# Minibinder mutations against elongation factor 1-alpha

The target was the tr-type G domain of elongation factor 1-alpha from Methanococcus maripaludis.

Target sequence: KPILNVAFIGHVDAGKSTTVGRLLLDGGAIDPQLIVRLRKEAEEKGKAGFEFAYVMDGLKEERERGVTIDVAHKKFPTAKYEVTIVDCPGHRDFIKNMITGASQADAAILVVNVDDAKSGIQPQTREHVFLSRTLGISQLAVAINKMDTVNFSEADYNEMKKMLGDQLLKMVGFNPANITFVPVASLHGDNVFKKSDRTPWYNGPTLAEVIDAFQPPEKPT

Starting binder sequence: QNNMEKEVDKFVLKIYDLKRRVAETSSKKEADRIIEDFMEDFARFFVKLEKAYKEDLEELAKANQ

The two are predicted to dock like this:
Amino acid sequence: KPILNVAFIGHVDAGKSTTVGRLLLDGGAIDPQLIVRLRKEAEEKGKAGFEFAYVMDGLKEERERGVTIDVAHKKFPTAKYEVTIVDCPGHRDFIKNMITGASQADAAILVVNVDDAKSGIQPQTREHVFLSRTLGISQLAVAINKMDTVNFSEADYNEMKKMLGDQLLKMVGFNPANITFVPVASLHGDNVFKKSDRTPWYNGPTLAEVIDAFQPPEKPT
Amino acid sequence: QNNMEKEVDKFVLKIYDLKRRVAETSSKKEADRIIEDFMEDFARFFVKLEKAYKEDLEELAKANQ
Repeated sequence: KPILNVAFIGHVDAGKSTTVGRLLLDGGAIDPQLIVRLRKEAEEKGKAGFEFAYVMDGLKEERERGVTIDVAHKKFPTAKYEVTIVDCPGHRDFIKNMITGASQADAAILVVNVDDAKSGIQPQTREHVFLSRTLGISQLAVAINKMDTVNFSEADYNEMKKMLGDQLLKMVGFNPANITFVPVASLHGDNVFKKSDRTPWYNGPTLAEVIDAFQPPEKPT
Repeated sequence: QNNMEKEVDKFVLKIYDLKRRVAETSSKKEADRIIEDFMEDFARFFVKLEKAYKEDLEELAKANQ
């Protein structure tokens, strides 16, 4: 499978880490024996029902110890690609990495909170999208996250989609008609790898399918 | 070329100049300082970009009358 480098961009509170974690978990990138162990530990500590959060905390600890090398590199397979997630830890670090070339992504996923339609697009989101476009990341898709907080409302999804198109994407040079907007609830997995029954009004791809639709990188010469 | 495109083009040149200056410095502290100065310019750029966008919308509305 060809390698695709995907950057997850957007404001820190939009759920980028949760979305990455859901892709790794549902994408089968995590050792099944580790998942069984972490789920068992959650049950023993009375945290059944919070398995996703417990698993993500456990994966963070394993990464810091260097025990699970694949998780440390944040890789997962899709139907078309071996996907490598380009980690963008903070706003300052994101800008530095983009300027120095340390962040080498073929495509970006913008993660936004659906409630931003009411509060406005975060300044960090604008800067991340503009810099990504300017420095050669021409392929962008949007994950409109936390749909569970608005009971998977189509109207809220459409409002956020319209705001992003009108107030950000057109302004920085993207054509919103060429951008896929995926309504997700990354905490629960809705539309990340598996299509959600809670968005019957949405007939578009899951986030994983969007990643498969990205074109591979051109030869460097 | 509309006003928004002019602002974008001008700032893109600043970004590439920034990349060159950072690549030419051997000092991590100086590179960080150059990037910090840029971050202030970046915030101001979006104010200018929004203004230019509004002007373009007004010009489009007049052309459709």

Nothing here was measured; every structure and outcome is a computed prediction.

## 1. E5->P and L18->A

In the binder's first helix, E5 had no stable partner, while L18 lay against target I99. The mutant scored far above the starting design and became the parent sequence.

The binder shifted, setting P5 against target M171 and G173, and binder D9 gained a salt bridge to target R133. A18 still reached I99. A new nonpolar contact and a smaller side chain may have improved the fit, but neither mutation was tested alone.

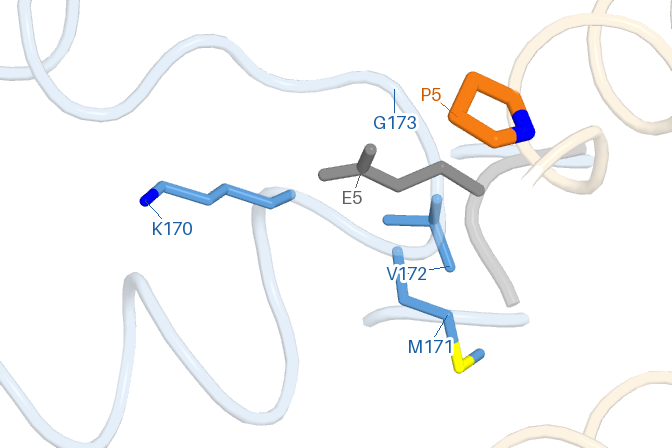
E5->P near target M171 and G173, with the old binder overlaid on the new pose (old side chain gray, new orange, target residues blue). These views use one predicted model apiece and draw its polar contacts as dashes; the discussion ignores those that don't recur across predictions.

## 2. V12->K and L49->Y

Binder V12 touched target T134 and G136, and L49, in the second helix, touched target F130. This pair ranked worse and was dropped.

Y49 extended to target M171 and V172. K12 kept T134 but sat near the positive target R133, so repulsion may have outweighed the added packing.

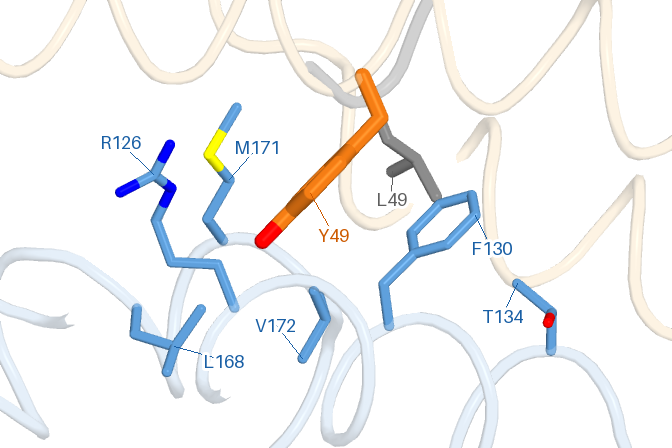
L49->Y beside target F130, M171 and V172.

## 3. F46->M and L49->F

Both second-helix residues leaned on target F130, with F46 also meeting target E127. The score was essentially unchanged, and the parent sequence stayed.

M46 kept both partners, while F49 added target M171 and V172. Lost first-helix contacts with target G136 and G173 possibly offset that gain.

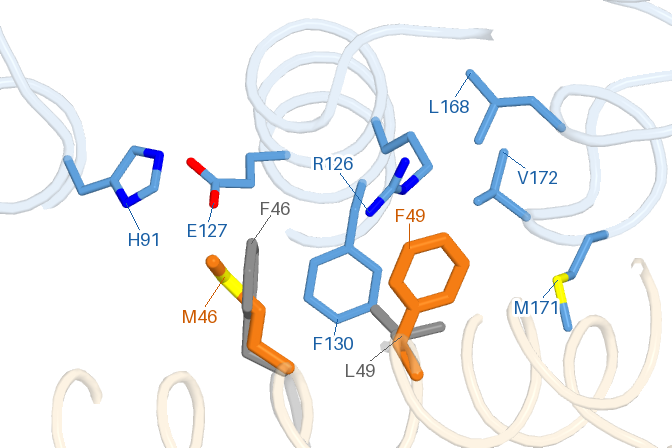
F46->M and L49->F with target E127, F130, M171 and V172.

## 4. V8->D and F42->W

On the first helix, V8 rested against target R133; on the second, F42 contacted target I95 and L131. The mutations were predicted to destabilize the complex greatly and were discarded.

W42 hydrogen-bonded to target E127, but D8 lay against target F130, and binder D9 lost its salt bridge. A carboxylate is costly to strip of water on a nonpolar surface. That penalty, the bulkier ring, or both could have been responsible.

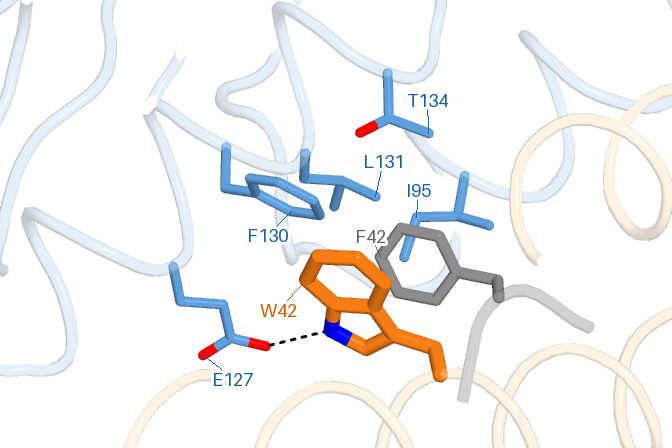
F42->W among target I95, E127, F130 and L131.

## 5. K19->A and L49->R

Binder K19 lay along target I99, and binder L49 against target F130. By the score, this mutant was far inferior, so it was set aside.

No reliable binding pose emerged, leaving no contacts to interpret. Arginine plausibly suited the nonpolar surroundings poorly, though shortening K19 may also have mattered.

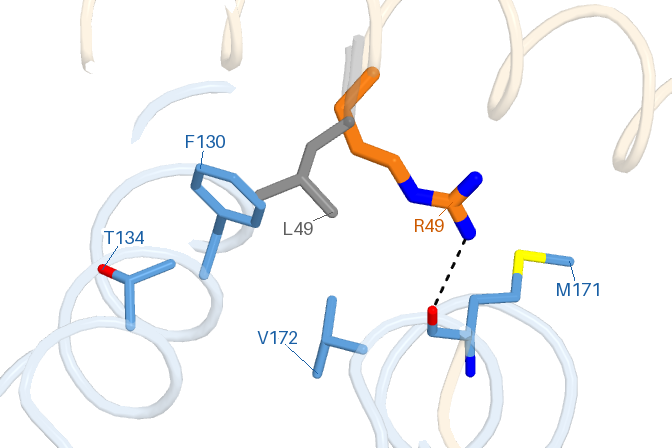
L49->R with target F130, M171 and V172.

## 6. P5->A and Y16->F

In the first helix, P5 met target M171 and G173, whereas Y16 only grazed target G136. The mutant scored below the parent sequence, which was retained.

A5 made only glancing contact, and F16 had no consistent partner. Looser packing at position 5 or removal of the tyrosine hydroxyl might explain the decline.

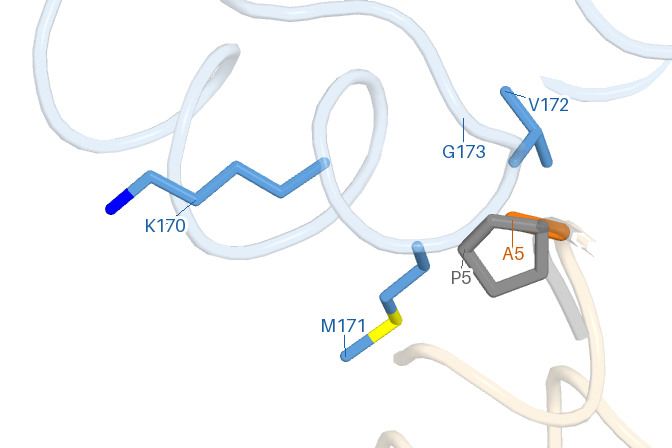
P5->A near target M171, V172 and G173.

## 7. M39->K and F46->K

Along the second helix, M39 touched target R92 and I95, and F46 touched target E127 and F130. The two lysines left the ranking about level and were not adopted.

K46 formed a salt bridge with E127 but gave up F130, while K39 kept only I95. Favorable charge pairing may have balanced the lost packing.

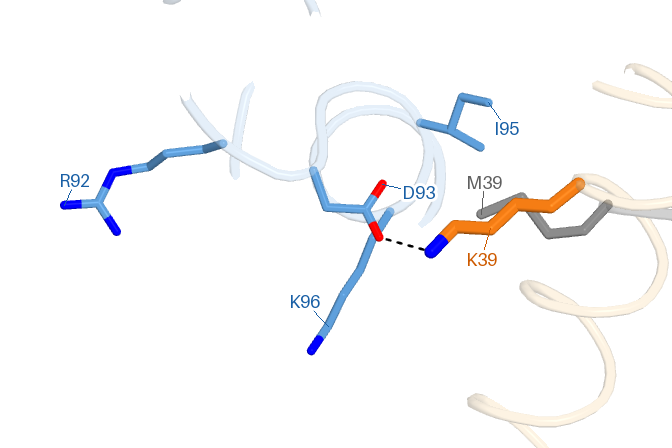
M39->K beside target R92, I95 and K96.

## 8. F11->H and L49->H

Binder F11 and L49 sat against target T134 and F130, respectively. The double histidine mutant ranked far worse and went no further.

H11 scarcely reached T134, while H49 touched F130 and target M171. Imidazole is more polar than either original side chain and probably matched this largely hydrophobic surface less well.

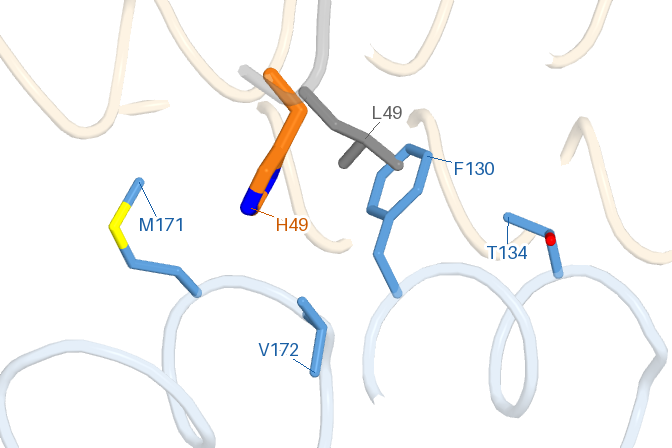
L49->H near target F130, T134 and M171.

## 9. Y53->Q and L57->Y

Late in the second helix, Y53 spanned target R126, F130, L168 and M171, and L57 met target Q167. The result scored far below the parent sequence and was rejected.

Q53 hydrogen-bonded to R126 and the Q167 backbone but lost F130 and L168; Y57 stayed on Q167. The new hydrogen bonds seemingly could not replace the ring's broad packing, although Y57 may have contributed.

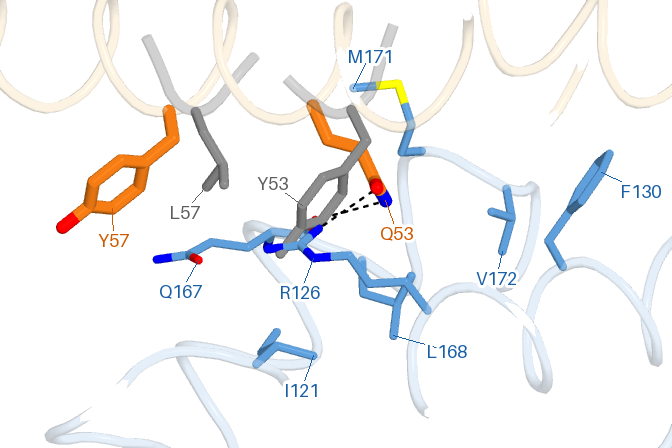
Y53->Q and L57->Y with target R126, F130, Q167, L168 and M171.

## 10. F46->K and L49->F

Binder F46 still contacted target E127 and F130, and binder L49 shared F130. This combination was predicted to stabilize the complex, and it became the parent sequence.

K46 formed a salt bridge with E127 while keeping F130. F49 spread across target R126, F130, M171 and V172. Mutant 3 differed only in having methionine at 46, so lysine was the better companion for F49, probably because it offered a complementary charge as well as a chain for packing.

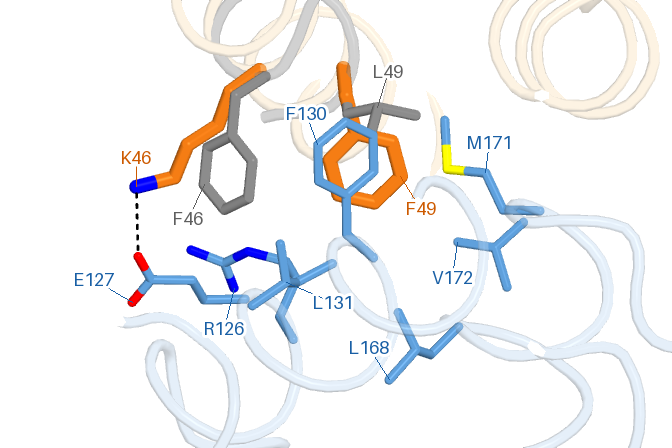
F46->K and L49->F against target R126, E127, F130, M171 and V172.

## 11. M4->L and A18->V

The first-helix residues M4 and A18 touched target M171 and I99, respectively. Their replacement ranked far worse than the new parent sequence and was abandoned.

L4 only brushed M171, V18 remained on I99, and binder F38 lost target L135. Leucine may have lacked methionine's reach, or valine, bulkier and less helix-friendly than alanine, may have disturbed the fit.

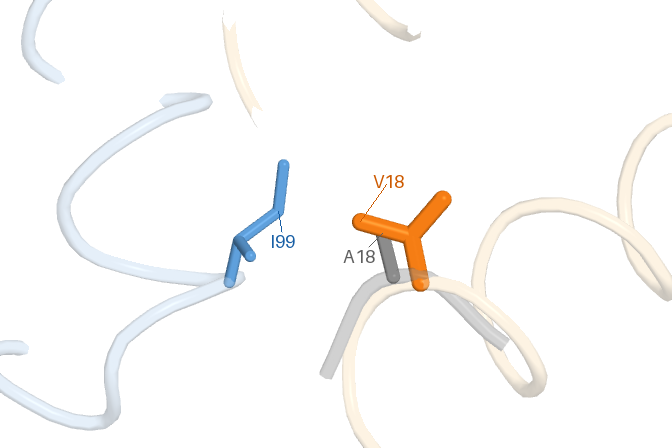
A18->V next to target I99.

## 12. P5->A and F45->L

Binder P5 rested on target M171, and F45, in the second helix, on target F130 and T134. The mutant scored about even with the parent sequence and did not replace it.

The A5 backbone hydrogen-bonded to that of M171. L45 kept F130, and binder F42 picked up T134. These compensations may explain why alanine was tolerated here, whereas it made little contact in mutant 6.

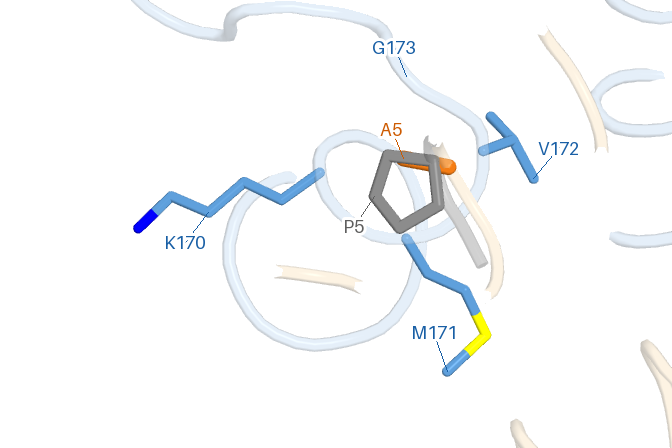
P5->A alongside target K170, M171 and G173.

## 13. F45->H and A52->L

Binder F45 covered target F130 and T134, while binder A52 hardly reached target M171. A large destabilization was predicted, and neither mutation was kept.

H45 held only F130, and L52 found no lasting partner. Since leucine at 45 had also lost T134 without evident harm, histidine's polarity was a likelier cause than that lost contact. An effect of L52 could not be excluded.

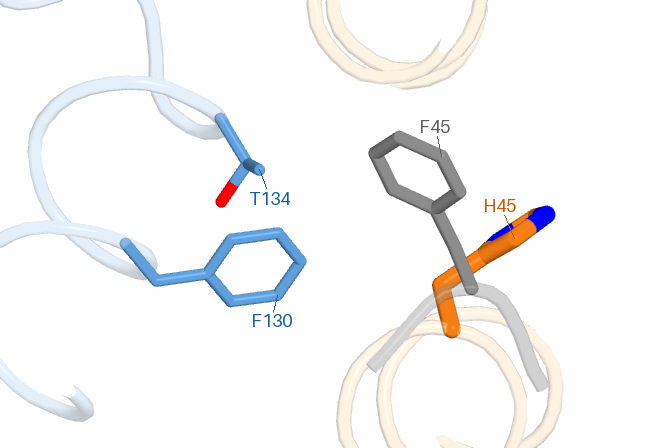
F45->H facing target F130 and T134.

## 14. Y53->Q and L57->Y

In the current parent sequence, Y53 contacted target R126 and M171, and L57 contacted target Q167. The pair proved inferior by the score and was left out.

Q53 kept both partners, but Y57 lost Q167. Binder E50 also lost its salt bridge to R126 and sat near the negative target E127, a less favorable charge arrangement that probably contributed.

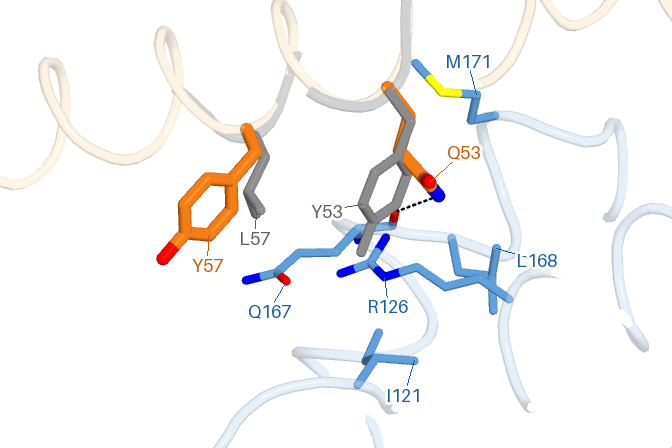
Y53->Q and L57->Y near target R126, Q167 and M171.

## 15. I15->Y and D56->N

I15, in the first helix, touched target I99 and L135; D56, in the second, touched target M171. The mutant ranked better, and both mutations were carried forward.

Y15 kept its partners, packed against target M98 and hydrogen-bonded to its backbone, which binder K19 now also bonded. N56 retained M171 and hydrogen-bonded to the backbone of target D166. Both new side chains can donate hydrogen bonds, unlike their predecessors, so either may have helped.

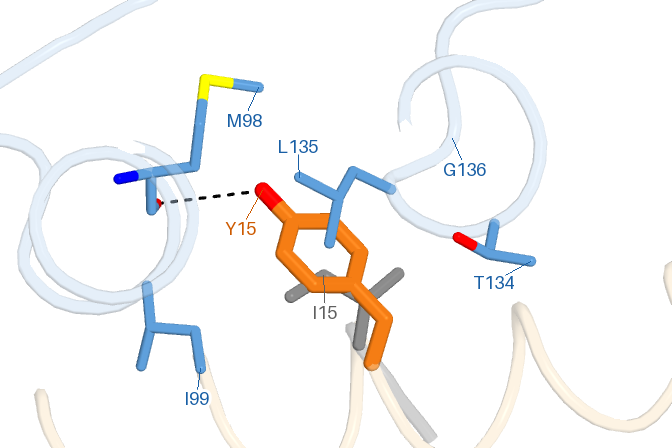
I15->Y beside target M98, I99 and L135.

## The final design and what the predictions favor

Mutant 15 was the best design overall and scored far above the start. It carried E5->P, I15->Y, L18->A, F46->K, L49->F and D56->N, and its interface was modelled with confidence.

Final binder sequence: QNNMPKEVDKFVLKYYDAKRRVAETSSKKEADRIIEDFMEDFARFKVKFEKAYKENLEELAKANQ

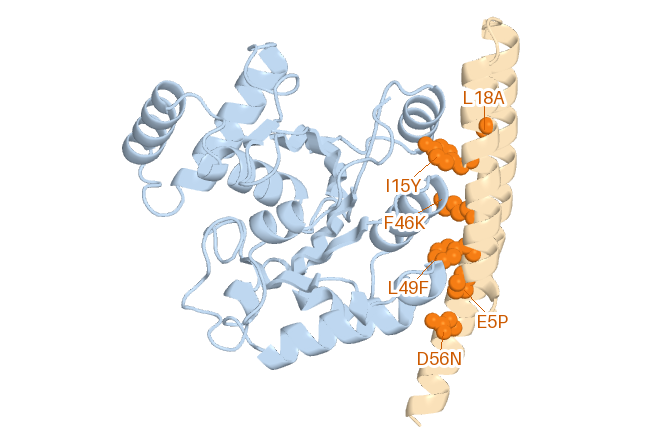
The final complex, with the target pale blue, the binder pale orange and side chains that differ from the start as orange spheres.

The predictions favor a hydrophobic center, with binder F42, F45 and F49 around target F130 and the ring of binder Y53 against target R126 and L168. On the first helix, they favor M4 and P5 by target M171, nonpolar residues at 8, 11 and 12, and a small residue at 18. Around this center, they favor salt bridges from binder D9, K46 and E50 to target R133, E127 and R126, respectively, and side chains at 15 and 56 that can hydrogen-bond to the target backbone.

Because mutations came in pairs, most individual preferences remain inferences. With that caution, the predictions argue against charge at binder positions 8, 12 and 49, histidine at 11, 45 and 49, extra bulk at 18 and 42, and trading the Y53 ring for a smaller polar side chain.